Substitutions in a minibinder against an archaeal Roadblock/LAMTOR2 domain protein

Target: MCSLPLVIDALLRPLADLPGVVSVHLIDPDGFVVQTNGQPAGTDEIERWQSLVQTADKEAMTTLVMEQGYLILAPVSLRTLAVKCQRTTNLGAIRRVIKNLEWPA

Starting binder, 84 residues: NDFAEFFKEPPKKEDDPLTAEGLEKLIEKVKKSDEKEKIVNFKNYALLYRGKKGSSPSILYIDTDEKMSKEQIKKLLKLFKEFQ

In silico complex, binder last:
């Protein structure tokens, strides 16, 4: 049996390797970063992500479109999956991949 | 119902307006708008956008069927500005 960190890495690595993906963060409700692939975000940025999802709808996917890129914040049980992409990324495809992730129990 | 007029009706089969073509159309509508900031609630999503006429807008799209309160909208606008 794989450890939980190895299972999470195996699940998220294909997402992080998709064209245009800059970073992937899995974040506990307390703001603790469980997993990072790519460019790590600072504490203030992570706090802003969590404030945004709590204010918007903590059970919904939130997508931010900016000139510099996309930020996708998806609920995963009590955690938040944060995906940053370049503006050239196929946004619909990435959103579909995220929605179809098979998370371990 | 400004977003519904933009598309005439929500996309049916895919249910995701953020396809490459859909996003492009949304950006064009926002670029042509005289409004700099707007929140639109639809049956299965909420949309907030910010931008100047003729420039590349920022868009916040939330996959939600929940109605937003005035207090929630005010907080979202504040947070949205911090991402600019």
């Amino acid at each position: 049996m794989c450890s939980l960190p190895l299972v999470i890495d195996a699940l998220l690595r294909p997402l992080a390797d998709l064209p245009g993906v800059v970073s992937v963060h899995l974040i506990d409700p307390d703001g603790f970063v469980v997993q990072t692939n790519g460019q790590p975000a600072g504490t203030d940025e992570i706090e802003r992500w969590q404030s945004l999802v709590q204010t918007a709808d903590k059970e919904a996917m939130t997508t931010l479109v900016m000139e510099q890129g996309y930020l996708i914040l998806a609920p995963v049980s009590l955690r938040t999956l944060a995906v940053k992409c370049q503006r050239t990324t196929n946004l619909g495809a990435i959103r579909r991949v995220i929605k179809n992730l098979e998370w371990p129990a | 119902n400004d977003f519904a007029e933009f598309f005439k009706e929500p996309p049916k089969k895919e249910d995701d307006p953020l396809t490459a073509e859909g996003l492009e159309k949304l950006i064009e509508k926002v670029k042509k708008s005289d409004e700099k900031e707007k929140i639109v609630n639809f049956k299965n999503y909420a949309l907030l956008y910010r931008g100047k006429k003729g420039s590349s807008p920022s868009i916040l799209y939330i996959d939600t069927d929940e109605k937003m309160s005035k207090e929630q909208i005010k907080k979202l606008l504040k947070l949205f500005k911090e991402f600019q």

The site centres on a target strand, Thr62 to Met66, which pairs with the binder's third strand. On one side, target Arg48 to Ala56 face the binder's third helix. On the other, target Leu91, Arg95 and Lys99 meet binder loops. Structures and binding effects here are a model's estimates, and none is measured. Substitutions are always in the binder.

The first mutant has asparagine in place of Ala20, arginine of Lys75, lysine of Leu79 and leucine of Glu82. It shows improved predicted binding and becomes the working design. Alanine made no steady contact, whereas Asn20 hydrogen-bonds to target Tyr70 and the backbone of Thr89 and Leu91. Lys79 still lies against target Ser51 and Thr55 and adds a hydrogen bond to Ser51. Arg75 and Leu82 only graze the target. The new polar bonds plausibly help, though neither substitution is isolated.

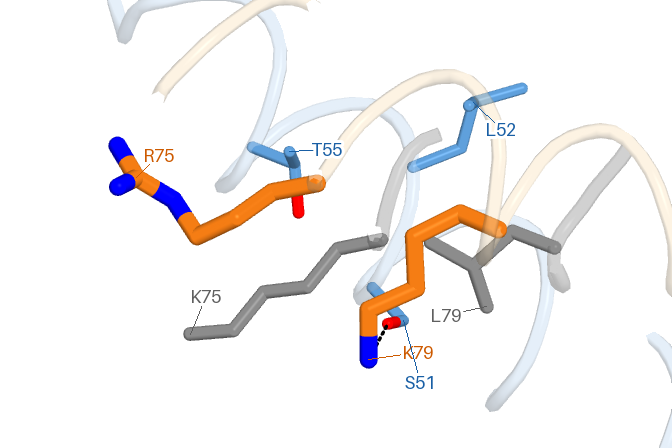
Lys79 and Arg75 near target Ser51, Leu52 and Thr55, with old side chains gray, new ones orange and target residues blue. In every panel, a dashed line is a polar contact in that particular model; the discussion ignores those that don't recur across predictions.

Proline in place of Leu60, glutamate of Gln72, alanine of Leu76 and valine of Leu82 severely compromise predicted affinity. No reliable complex emerges. Leu60 rested on target Leu52, Thr62 and Leu64, and proline probably distorts its strand. Gln72 and Leu76 both held target Thr55 and Ala56, so that contact may suffer too.

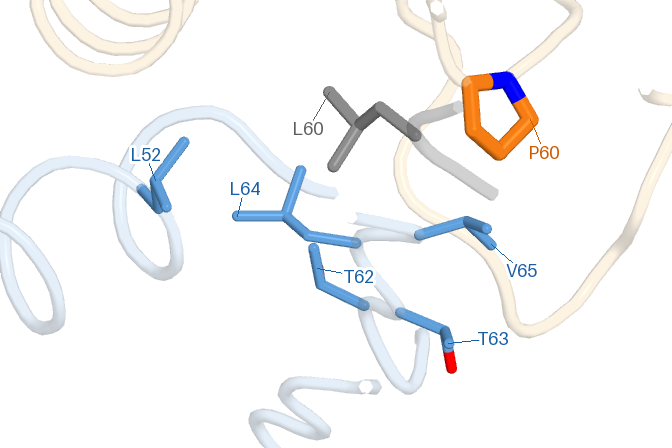
Proline in place of Leu60, near target Leu52, Thr62 and Leu64.

With alanine in place of Pro10, glutamate of Asp16, valine of Ser58 and phenylalanine of Ile59, predicted affinity is roughly maintained, and the working design stays. The longer Glu16 keeps the salt bridge to target Arg95 and adds one to Lys99, without net benefit. Phe59 preserves the backbone bond and packing with target Val65.

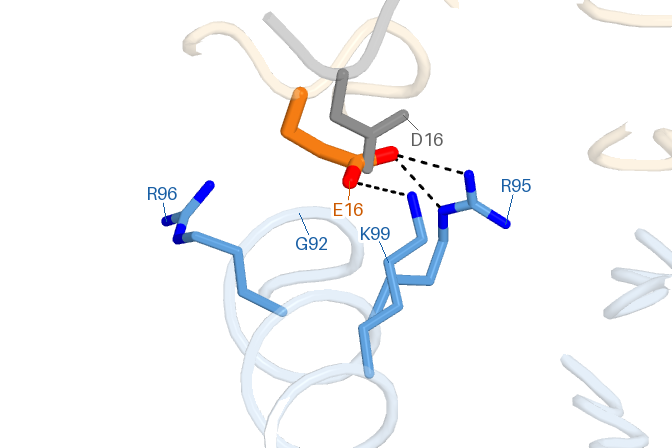
Glutamate in place of Asp16, near target Gly92, Arg95 and Lys99.

The mutant with aspartate in place of Leu18, valine of Asn20, asparagine of Tyr61 and histidine of Lys79 shows far poorer predicted binding. Its placement is uncertain. Aspartate puts a charge where leucine nestled against target Thr63, Leu91 and Arg95, and valine cannot make Asn20's side-chain hydrogen bonds. Either could contribute.

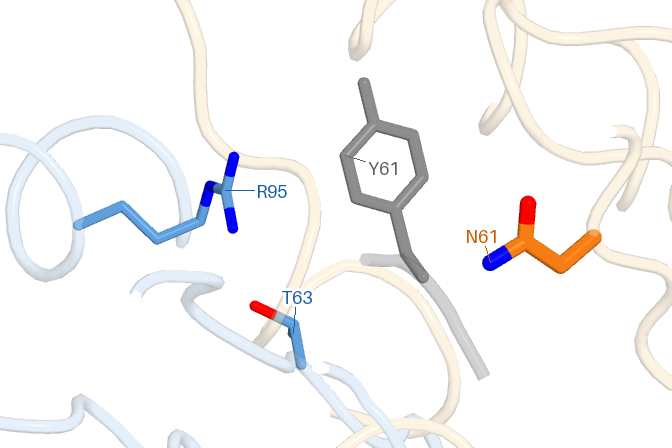
Asparagine in place of Tyr61, laid onto the earlier pose near target Thr63 and Arg95.

After serine in place of Asn20, glycine of Ser58, methionine of Leu60 and asparagine of Phe80, the binder is expected to lose much affinity. The model cannot place it confidently. Phe80 and Leu60 both covered target Leu64, which a small polar asparagine seems ill suited to do.

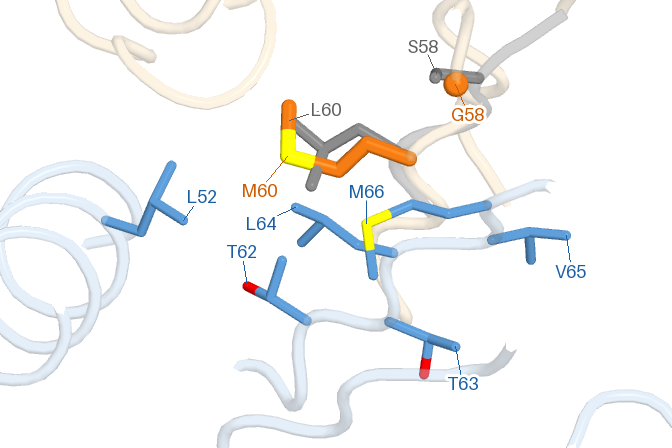
Met60 and Gly58 near target Leu52, Leu64, Val65 and Met66.

The mutant with tyrosine in place of Leu18, alanine of Asn20, phenylalanine of Tyr61 and glutamate of Asp63 shows sharply reduced predicted binding. Phe61 and Glu63 keep their backbone bonds, and Glu63 still bridges to target Arg95 and Lys99. The likelier trouble is that Tyr18 loses leucine's packing, Ala20 lacks asparagine's hydrogen bonds, and binder Asp16 lets go of target Arg95.

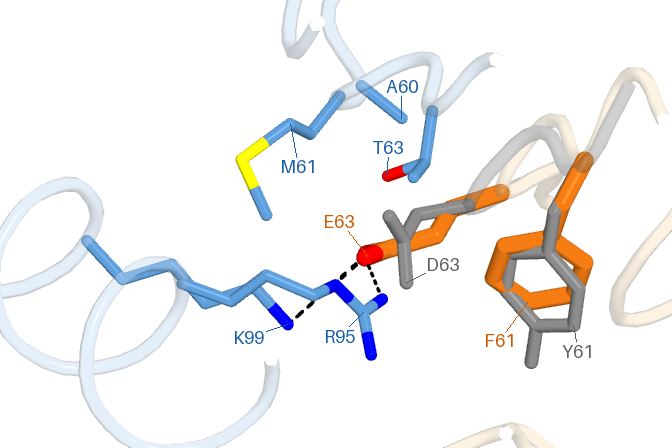
Glu63 and Phe61 near target Met61, Thr63, Arg95 and Lys99.

Glutamine in place of Leu18, tryptophan of Pro57, serine of Leu60 and methionine of Ile62 greatly weaken predicted affinity. No dependable binding mode remains. Two interface leucines turn polar together, presumably leaving target Leu91, Leu52 and Leu64 poorly covered.

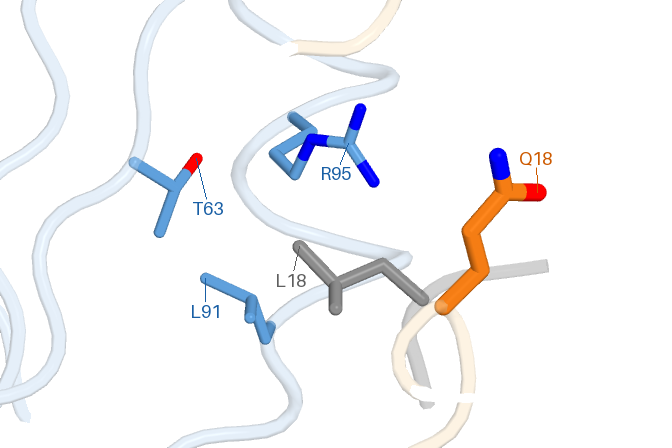
Glutamine in place of Leu18, near target Thr63, Leu91 and Arg95.

With alanine in place of Ile62, Leu82 and Phe83, and serine in place of Leu76, predicted affinity falls steeply. The model finds no convincing arrangement. Phe83 spanned target Arg48, Trp49, Leu52 and Leu64, while Ile62 and Leu76 met target Ala56. The smaller side chains probably cannot fill that space.

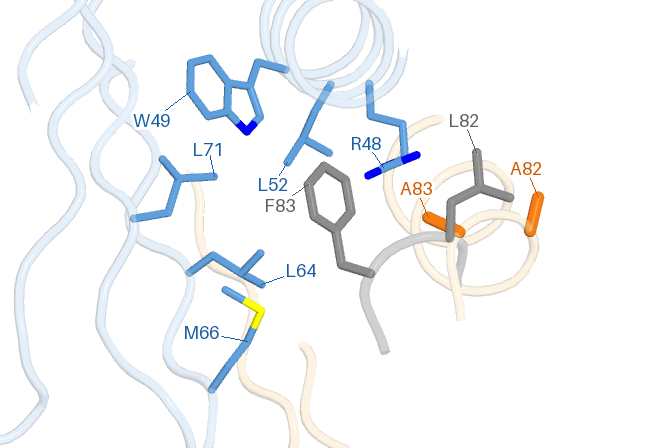
Ala83 and Ala82, laid onto the earlier pose near target Arg48, Trp49, Leu52 and Leu64.

The mutant with alanine in place of Phe6, glutamine of Asn41, lysine of Gly51 and leucine of Met68 shows better predicted binding and becomes the working design. The first three positions have no steady target contact, and Leu68 touches target Ala56 less than methionine did. Binder Thr64 regains a hydrogen bond to target Asp57, present in the starting design. The contacts otherwise leave the gain unexplained.

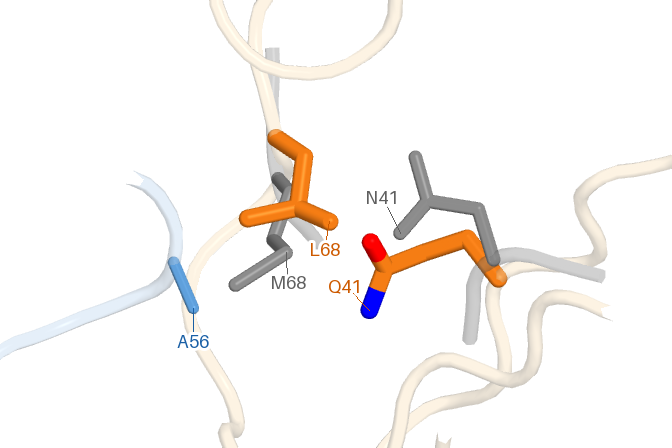
Leu68 and Gln41, shown with target Ala56.

After arginine in place of Leu23, aspartate of Leu60, and methionine of both Tyr61 and Ile62, a large loss in affinity is predicted. The complex is not confidently modelled. Leu23 lay against target Val65 and Tyr70, so positions 23 and 60 both bring charges to largely nonpolar surfaces, where shedding water is likely costly.

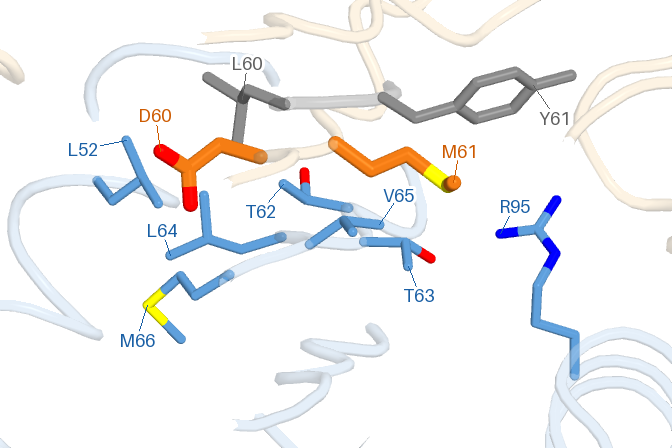
Met61 and Asp60, laid onto the earlier pose near target Leu52, Thr63, Leu64 and Arg95.

The mutant with glutamine in place of Leu18, phenylalanine of Asn20, arginine of Ser58 and isoleucine of Leu76 shows much reduced predicted binding. Gln18 trades leucine's packing for a hydrogen bond to target Lys99. Phe20 rests on target Asn90 without asparagine's bonds, and binder Leu23 leaves target Val65 and Tyr70. Ile76 keeps its contacts, suggesting the damage lies around positions 18 to 23.

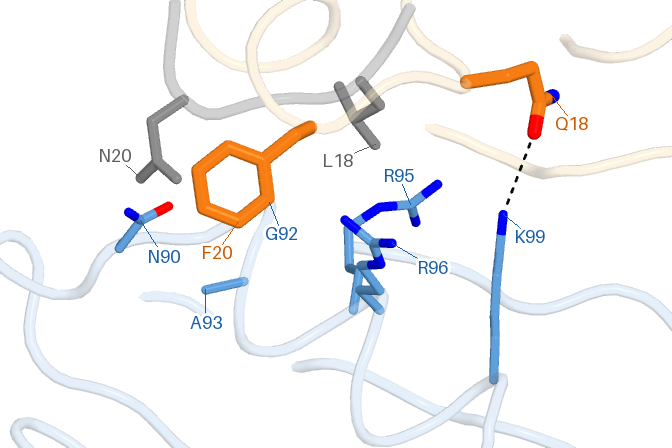
Phe20 and Gln18 near target Asn90, Arg95 and Lys99, with the old binder laid onto the new pose.

Alanine in place of Leu23, glutamate of Lys36, phenylalanine of Ile59 and leucine of Lys79 badly compromise predicted affinity. Ala23 scarcely reaches target Val65 and loses Tyr70, while Leu79 gives up the hydrogen bond to target Ser51. These are likelier causes than Phe59, which keeps its contacts and was tolerated earlier.

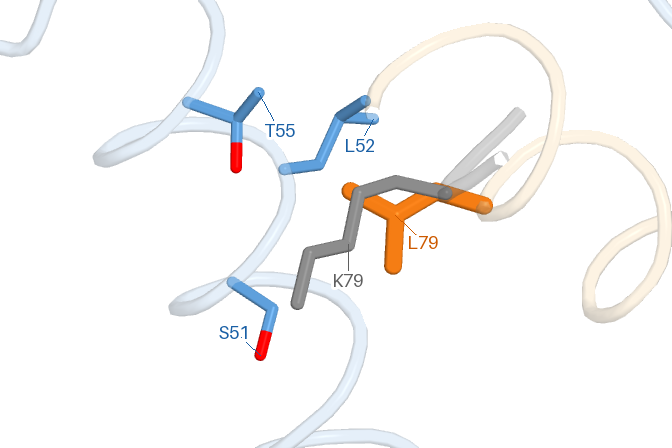
Leucine in place of Lys79, near target Ser51, Leu52 and Thr55.

With serine in place of Asn20 and Ile59, methionine of Leu60 and leucine of Arg75, predicted affinity decreases greatly. Ser20 bonds only to the backbone of target Leu91. Ser59 keeps the strand pairing but no longer covers target Val65, and Met60 loses target Leu52. Leu75 gains packing with target Thr55, apparently too little to compensate.

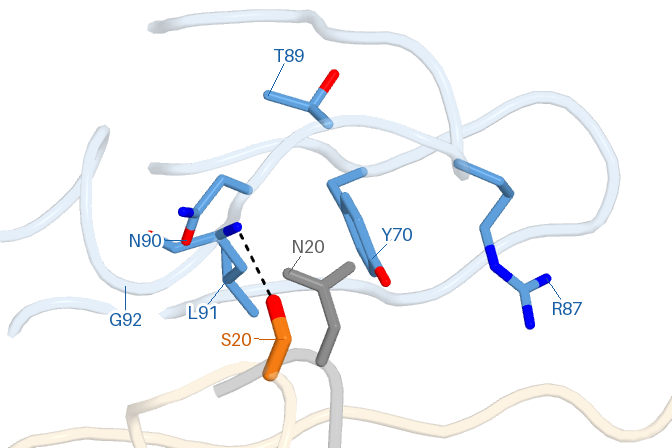
Serine in place of Asn20, near target Tyr70, Thr89 and Leu91.

The mutant with tyrosine in place of Asn20, glutamate of Leu23, leucine of Ser58 and phenylalanine of Leu76 shows far poorer predicted binding. Glu23 gains a hydrogen bond to target Tyr70 and a salt bridge to Arg87, but loses Val65. Tyr20 has no lasting contact. Leu58 and Phe76 add packing with target Met66 and Leu52 respectively, yet the losses seem to outweigh these gains.

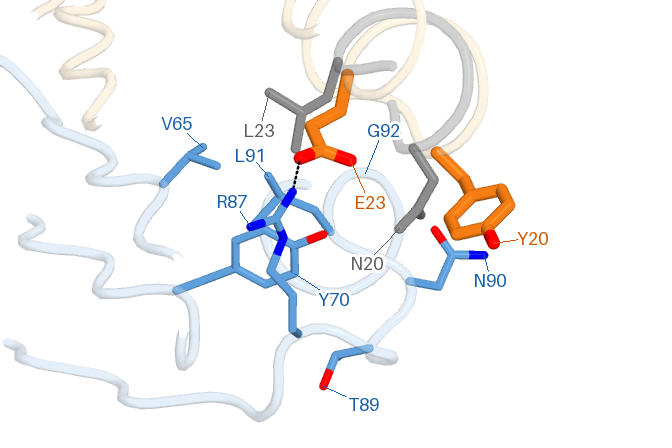
Glu23 and Tyr20 near target Val65, Tyr70, Arg87 and Leu91.

After aspartate in place of Asn20, phenylalanine of Leu60 and Leu76, and methionine of Glu66, the binder is expected to lose considerable affinity. Aspartate matches asparagine's shape but cannot donate side-chain hydrogen bonds to backbone carbonyls, and its bonds vanish. Both phenylalanines reach target Leu52, while binder Ile62 and Thr64 leave target Ala56 and Asp57, perhaps through crowding.

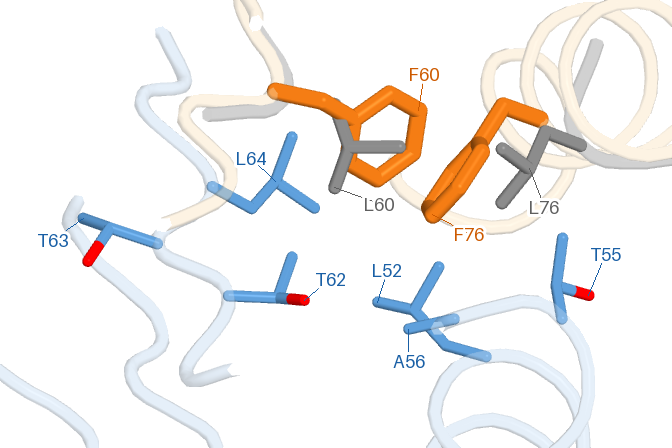
Phe60 and Phe76 near target Leu52, Thr55, Ala56 and Leu64.

The mutant with arginine in place of Leu18 and Phe80, valine of Ile59 and glutamate of Gln84 shows greatly reduced predicted binding. No trustworthy complex forms. Arginine at 18 would sit beside target Arg95, inviting repulsion, and at 80 would press a charge against target Leu64.

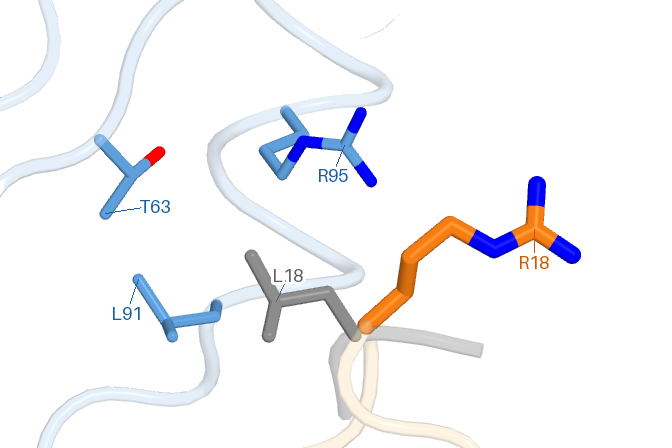
Arginine in place of Leu18, near target Thr63, Leu91 and Arg95.

The best design combines the first and ninth mutants, carrying Ala6, Asn20, Gln41, Lys51, Leu68, Arg75, Lys79 and Leu82. Its interface is confidently modelled, and its predicted binding is far better than the starting binder's.

Final binder: NDFAEAFKEPPKKEDDPLTNEGLEKLIEKVKKSDEKEKIVQFKNYALLYRKKKGSSPSILYIDTDEKLSKEQIKRLLKKFKLFQ

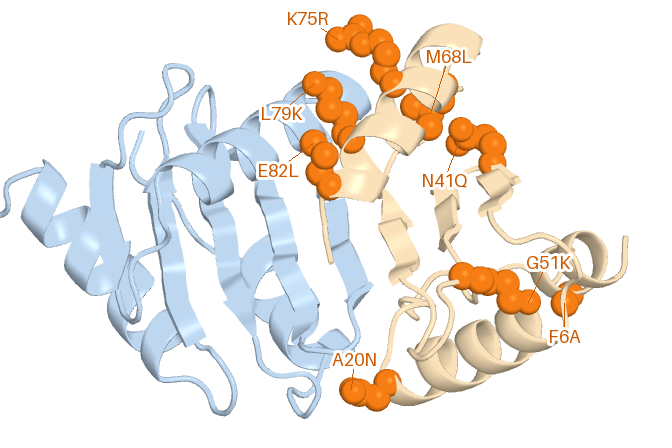
The final complex, with the target pale blue, the binder pale orange and side chains that differ from the start as orange spheres.

For this target, the predictions favor a binder strand that pairs through positions 59, 61 and 63 with target Val65, Thr63 and Met61. Around it they favor leucine at 18, 23 and 60, isoleucine or phenylalanine at 59, and nonpolar bulk at 62, 76, 80 and 83, covering the target's Val65, Leu91 and the patch around Leu52 and Leu64. The preferred polar groups are asparagine at 20 for target Tyr70 and the nearby backbone, lysine at 79 for target Ser51, and acids at 16 and 63 for target Arg95 and Lys99. Every mutant that replaces Leu18, Asn20, Leu23 or Leu60 fares far worse, though always with other substitutions present. The predictions argue against shrinking or charging the nonpolar anchors, putting proline in the paired strand, or giving up Asn20's hydrogen bonds for extra contacts elsewhere.